Q: How does a small protein grip a surface where greasy side chains lie among charged ones? Covering the first is rewarding, but taking water from the second is costly without a partner. The target is a HalOD1 output domain-containing protein from Haloarculaceae, and the binder is a helical minibinder of 85 residues.

Target sequence: MASESSRTPGGASGLDRADPGDVIEDVAQVEDGRTLYIAHHDVEEDGLTVTLSLALAAAADSSPTEFLPRFQEYVDPDALDRMFRPQPNGDLRKGGPFQLSIEEYDVEIFNTGRIEIRE

Starting binder sequence: SESLNEKLYKKLIRKGKKAYDRIEDPEDKKKIKNYIKFVQKLLDEYRKMLASGDENADEDVIKLAKTDEYKSVFSPEMFKLVLSN

The two are predicted to dock like this:
């Protein structure tokens, strides 16, 4: 009788390509016309600079294996990793976001593991 | 202790293995398997450079990654396939 029970109004939005595990979790356009790329580092893992390097390479549409020399010209990777090393008790560090500029990118790294990259 | 290059290559291998398990297309699986092989080879060569006391190991491994053999595998399209999954 009611044969058309599965009526999903058109999928015009088509924005379900946010796969778990993607380095860039979201892309937005901010007020001044710049592009905002959002990535996340697992705060329980060491190696924030690897996550950041992958996110920047993705934002630059560049190979991670070729991007690395450009990244290292702007930041000491060991110092950055020490700054964000997981705390033994599992608590998040306090303080405002850490800010740096790498080429044309303005980067903010939050103690929650959120990374914001503005082109 | 462990350098940024080693950390990067190890994470790229892990991401590649996860992508291999998740991706159904046999052509893409074959490409991902070859990609993993080449990242492992790059990591192995880098570790040899470090063990030999190469003061320019970071630069030398990047130069190796840019050779035709490696560059043909490390395309932007390949990294999008591996990292977006």
């Amino acid at each position: 009788m009611a044969s058309e029970s599965s009526r999903t109004p058109g999928g015009a939005s088509g924005l379900d390509r946010a796969d778990p595990g993607d380095v860039i979790e979201d892309v937005a356009q901010v007020e001044d016309g710049r592009t905002l790329y959002i990535a996340h580092h697992d705060v329980e893992e060491d190696g924030l600079t690897v996550t950041l390097s992958l996110a920047l390479a993705a934002a630059a549409d560049s190979s991670p294996t070729e991007f690395l020399p450009r990244f290292q010209e702007y930041v000491d990777p060991d110092a950055l990793d020490r700054m964000f090393r997981p705390q033994p008790n599992g608590d998040l560090r306090k303080g405002g976001p850490f800010q740096l500029s790498i080429e044309e990118y303005d980067v903010e790294i939050f103690n929650t593991g959120r990374i914001e990259i503005r082109e | 202790s462990e350098s940024l290059n080693e950390k990067l290559y190890k994470k790229l291998i892990r991401k590649g293995k996860k992508a291999y398990d998740r991706i159904e297309d046999p052509e893409d699986k074959k490409k991902i398997k070859n990609y993993i092989k080449f990242v492992q080879k790059l990591l192995d060569e880098y570790r040899k450079m470090l063990a030999s006391g190469d003061e320019n190991a970071d630069e030398d491994v990047i130069k190796l990654a840019k050779t035709d053999e490696y560059k043909s595998v490390f395309s932007p399209e390949m990294f999008k396939l591996v990292l977006s999954n």

A: Every structure and binding outcome here comes from computation, not experiment. The starting binder has no reliably predicted position on the target, and it serves as the current lead until something beats it. I mark target residues with the word "target"; all others are the binder's.

Q: What does K7D, in helix 1, do?

A: It comes out behind in the prediction and is dropped. The swap turns a positive side chain negative, but neither version docks convincingly, so contacts cannot explain the result.

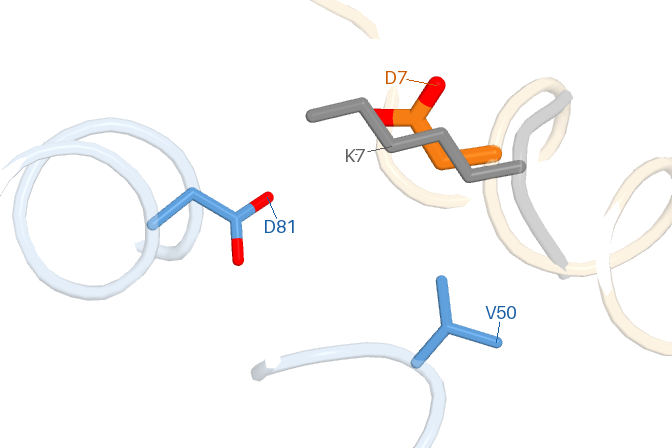
K7D is shown with target V50 and D81, the old side chain in gray, the new one in orange and target residues in blue. Here and below, any dashes link polar atoms that lie close in one sampled model; only those that persist from model to model count as bonds in the text.

Q: What about K7R and Y9H in helix 1, with I62R in helix 3?

A: The predicted effect is strongly positive, and this design becomes the current lead. A defined interface appears: R7 forms a salt bridge with target D81, H9 rests against target T65 and hydrogen-bonds to it, and R62 lies against target E66 and P69. Arginine's flat guanidinium may hold a carboxylate better than lysine does, but the three swaps arrive together, so none earns the credit alone.

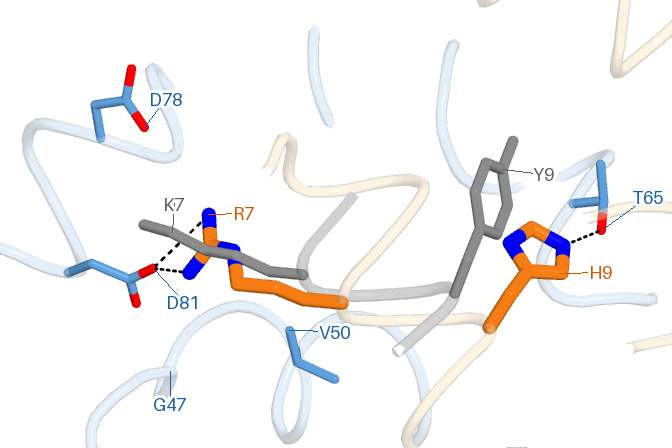
K7R and Y9H are shown with target V50, T65, D78 and D81.

Q: And L4W with H9F, both in helix 1?

A: The pair is computed to be highly unfavorable. L4 nestles among target T49, V50, L68, F71, Q72 and P77. The bulkier tryptophan stays there and hydrogen-bonds to target T49, but loses target Q72. Phenylalanine lacks histidine's ring nitrogens, and position 9 lets go of target T65. Crowding, the lost hydrogen bond or both could be responsible.

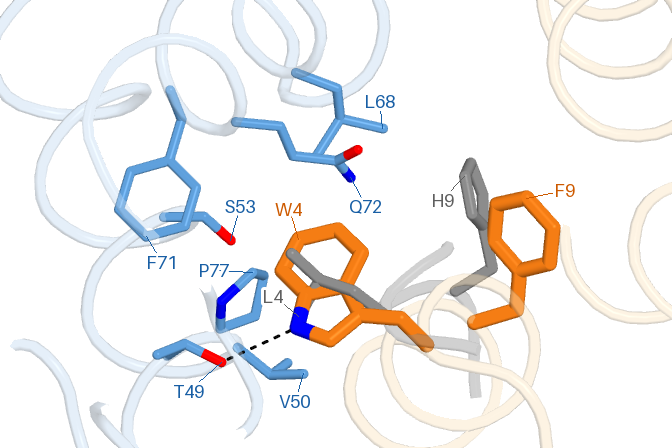
L4W and H9F are shown with target T49, V50, L68, F71, Q72 and P77.

Q: How does L4A fare with K66R in helix 3?

A: It falls far behind the current lead in the prediction, with no dependable docking. K66 only grazes target E66, whereas L4 fills a largely nonpolar pocket. Alanine plausibly leaves that pocket underfilled, though the swaps are not separated.

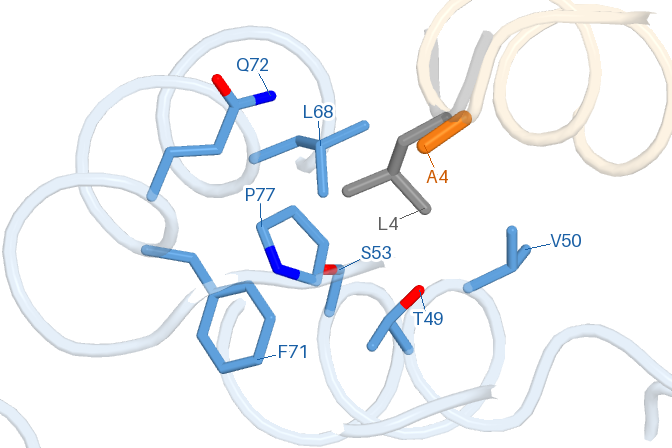
L4A is shown with target T49, V50, L68, F71 and P77.

Q: What happens with R7L plus L83F in helix 5?

A: They are predicted to destabilize the complex greatly, and the binder's placement becomes uncertain. Leucine cannot replace the salt bridge from R7 to target D81, and a rigid ring may fit poorly where L83 meets target I24 and L54. Either could account for the loss.

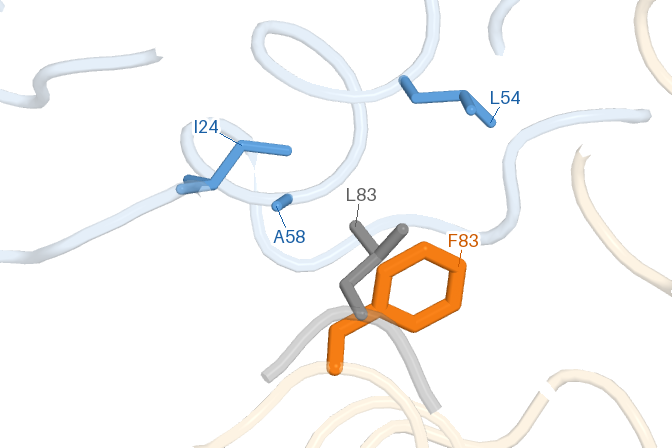
L83F is shown with target I24, L54 and A58, with the variant laid onto the earlier design's pose.

Q: What about N5L and R7K in helix 1, with F79I in helix 5?

A: The predicted effect is strongly negative. L5 still touches target L68, and K7 still pairs with target D81. However, F79 spans target L54, A57, A58 and P64, while isoleucine keeps only the proline, and L12 loses its own contact with that proline. Thinner nonpolar packing is a plausible cause, although lysine may also be a poorer partner for the acid.

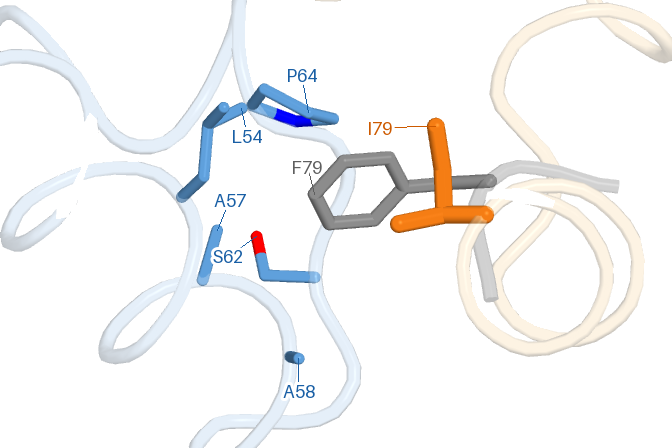
F79I is shown with target L54, A57, A58 and P64.

Q: And K37D in helix 2, with F74L in a loop?

A: This design comes out ahead in the prediction, and both swaps join the current lead. Position 37 has no lasting target contact before or after. F74 skims target S63, and L74 skims target S63 and T65. The binder shifts, bringing F79 against those same residues while L4 loses target L68 and Q72. These contacts do not clearly explain the gain.

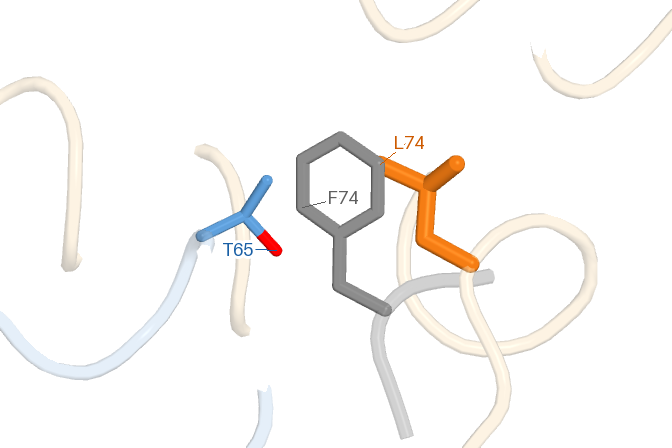
F74L is shown with target T65.

Q: What do L4S and R22M in helix 1 do, with N85W at the binder's tail?

A: Together they are computed to be very unfavorable. Small, polar serine keeps target P77 but gives up target T49, V50 and F71. Position 22 stays off the interface, and position 85 merely trades a glancing touch on target D19 for one on target G21. The vacated pocket is the likeliest cause, and a new salt bridge from K80 to target D61 does not rescue the design.

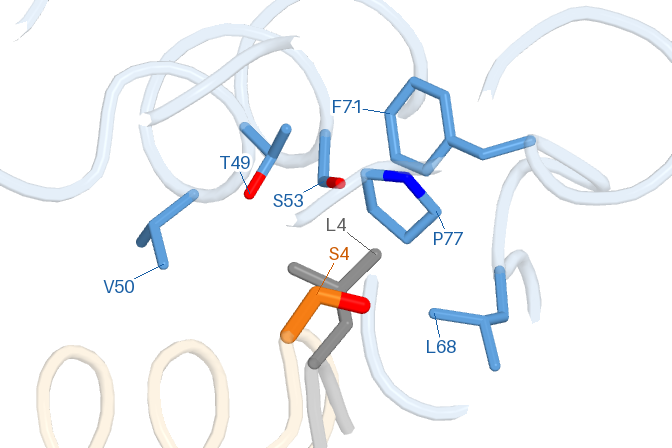
L4S is shown with target T49, V50, F71 and P77.

Q: How about L12I in helix 1 and E59M in helix 3?

A: The prediction is essentially unchanged, so the current lead stays. I12 keeps target P64 and adds target L54, while position 59 exchanges a salt bridge with target R70 for contact with target P69. As the binder shifts, helix 1 gains nonpolar contacts but R7 loses target D78. Gains and losses may cancel.

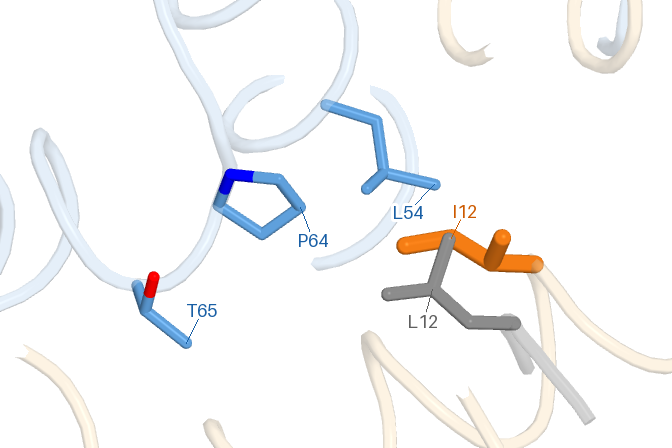
L12I is shown with target L54, P64 and T65.

Q: And R7K with L12K?

A: That design lands far behind in the prediction, without a trustworthy bound arrangement. In the current lead, R7 bridges both target D78 and D81, which lysine may struggle to do. L12K also puts a charge where leucine covers the nonpolar ring of target P64. Both swaps are suspects.

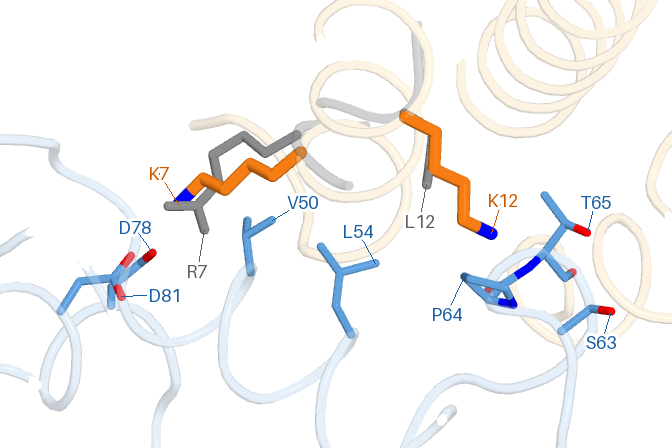
R7K and L12K are shown with target L54, P64, D78 and D81, with the variant laid onto the earlier design's pose.

Q: What does R62A, in helix 3, do alone?

A: It is predicted to stabilize the complex and is carried into the current lead. R62 touches target E66 but sits close to the like charge of target R70. Alanine fits against target E66 and P69, probably relieving that repulsion. The binder resettles, with L4 regaining target L68 and Q72 and L8 regaining target P64, although K15 loses a salt bridge to target D22. A residue that arrives in a winning group can still be worth replacing.

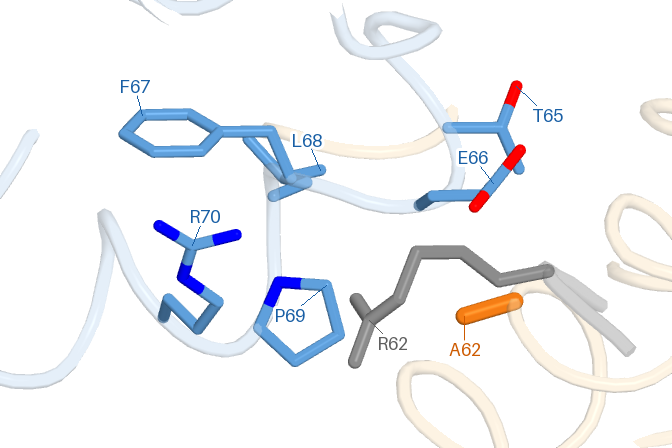
R62A is shown with target E66, P69 and R70.

Q: What about L42N in helix 2, with L83W and N85Y?

A: The predicted effect is large and negative. Asparagine loses the contact L42 makes with target T65, tryptophan reaches target V23 instead of I24 while keeping target L54, and Y85 finds no stable partner. The binder moves, H9 loses its hydrogen bond, and L12 leaves target L54 and P64. Polarity at 42 or bulk at 83 may be dislodging helix 1.

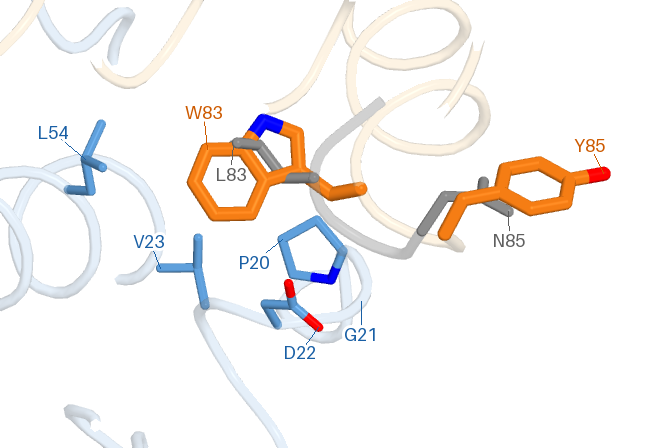
L83W and N85Y are shown with target G21, D22, V23 and L54, with the old binder laid onto the new pose.

Q: How does L12M fare with D58Q and K66H in helix 3?

A: It comes out about level in the prediction and is not kept. Methionine covers target L54 and P64 as leucine does. Q58 preserves the hydrogen bond to target Q72 and adds contact with target L68 and P69, and H66 adds a hydrogen bond to target E66. Meanwhile V61 loses target T65 and A62 loses target P69, perhaps offsetting those additions.

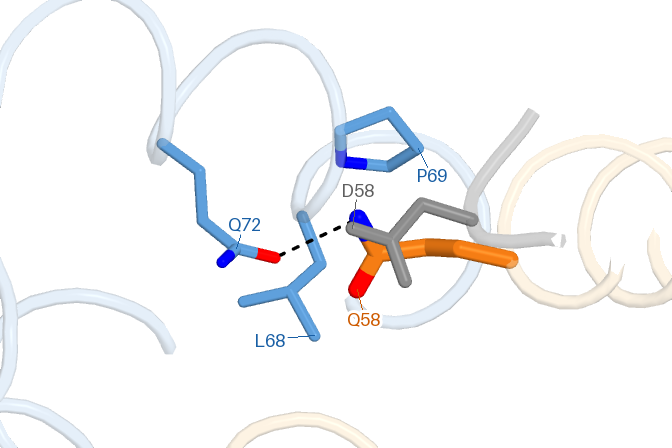
D58Q is shown with target L68, P69 and Q72.

Q: And V61I in helix 3, with F79L?

A: There is no appreciable predicted change, and the current lead stands. I61 only brushes target T65, where valine sits snugly, and L79 keeps target P64 but loses target S63. An aromatic ring therefore seems dispensable at 79 here, which cautions against blaming the earlier F79I design's result simply on losing the ring.

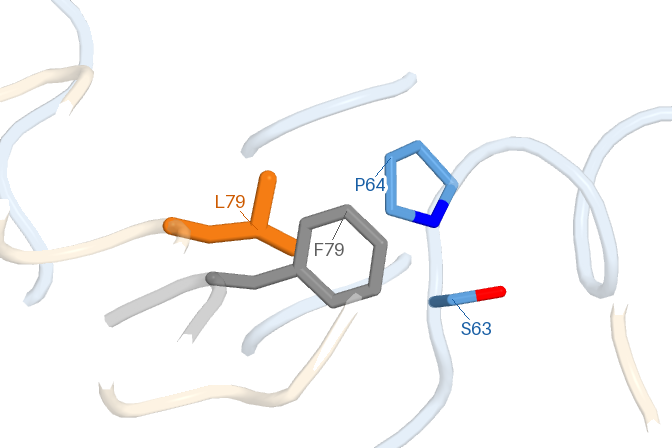
F79L is shown with target S63 and P64.

Q: What does P76H, in helix 5, do?

A: It is computed to be roughly neutral, so proline stays. P76 scarcely reaches target D61, whereas histidine leans on it and forms a hydrogen bond. Elsewhere K11 gains target L54 and A62 loses target E66. The new hydrogen bond may do little more than replace one with water.

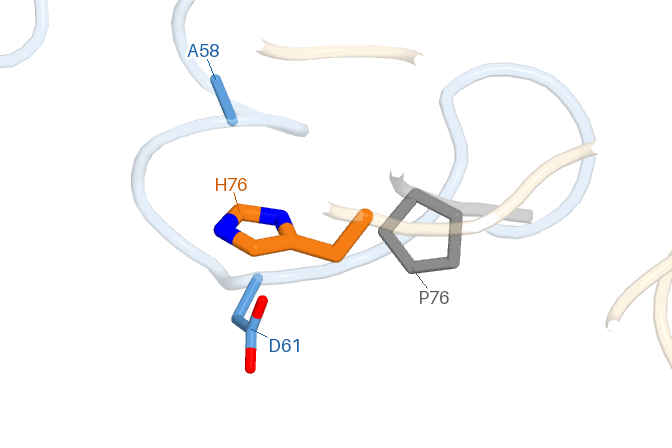
P76H is shown with target A58 and D61.

Q: And D58Y?

A: It is predicted to destabilize the complex and is dropped. Tyrosine gives up the hydrogen bond to target Q72, bonds instead to the backbone of target L68 and P69, and lies along those residues and target R70. The binder shifts, separating H9 from target T65 and L4 from target Q72. Since glutamine is tolerated at 58 alongside other swaps, the larger ring may be winning local contacts at the expense of helix 1.

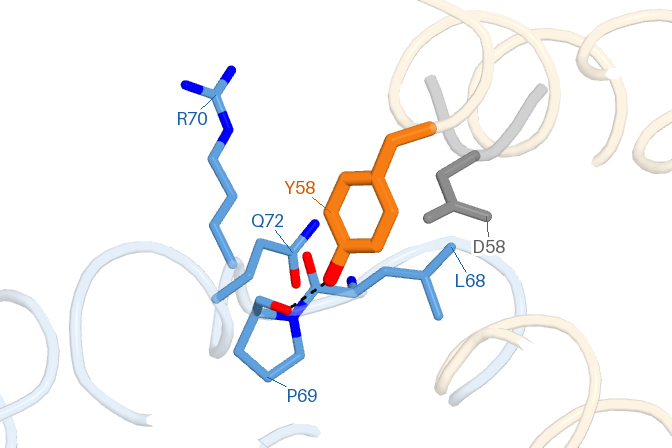
D58Y is shown with target L68, P69, R70 and Q72.

Q: Which design is best overall?

A: The one carrying K7R, Y9H, K37D, I62A and F74L, with position 62 reached by way of arginine. It comes out far ahead of the start in the prediction, with a confidently modelled interface.

Its sequence: SESLNERLHKKLIRKGKKAYDRIEDPEDKKKIKNYIDFVQKLLDEYRKMLASGDENADEDVAKLAKTDEYKSVLSPEMFKLVLSN

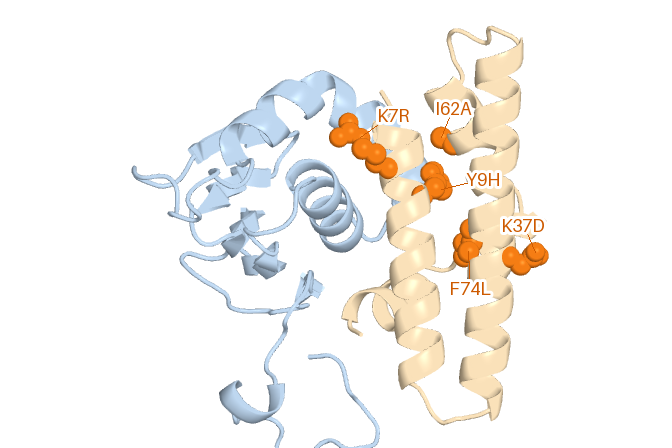
The whole final complex is shown with the target in pale blue, the binder in pale orange and side chains that differ from the start as orange spheres.

Q: What does this target want from a binder?

A: The predictions favor a helix 1 that combines medium-sized nonpolar side chains with matched polar partners. L4 fills the pocket of target T49, L68, F71, Q72 and P77, while L8 and L12 cover target L54 and P64. Around them, R7 pairs with target D78 and D81, K11 pairs with target D22, and H9 hydrogen-bonds to target T65. F79 and L83 extend the nonpolar cover over target P64, L54 and I24, and L42 rests on target T65. On helix 3, the predictions favor small, uncharged alanine at 62 and a modestly sized partner for target Q72 at 58. Isoleucine or methionine at 12 and leucine at 79 appear tolerated.

Single swaps argue against aspartate at 7, tyrosine at 58 and arginine at 62, near target R70. Combined swaps suggest, less directly, avoiding a much smaller or larger residue at 4, nonpolar replacements at 7 or 9, charge at 12, polarity at 42 and aromatic bulk at 83. Extra contacts at the rim bring no automatic predicted gain, so judge each by whether helix 1 stays seated.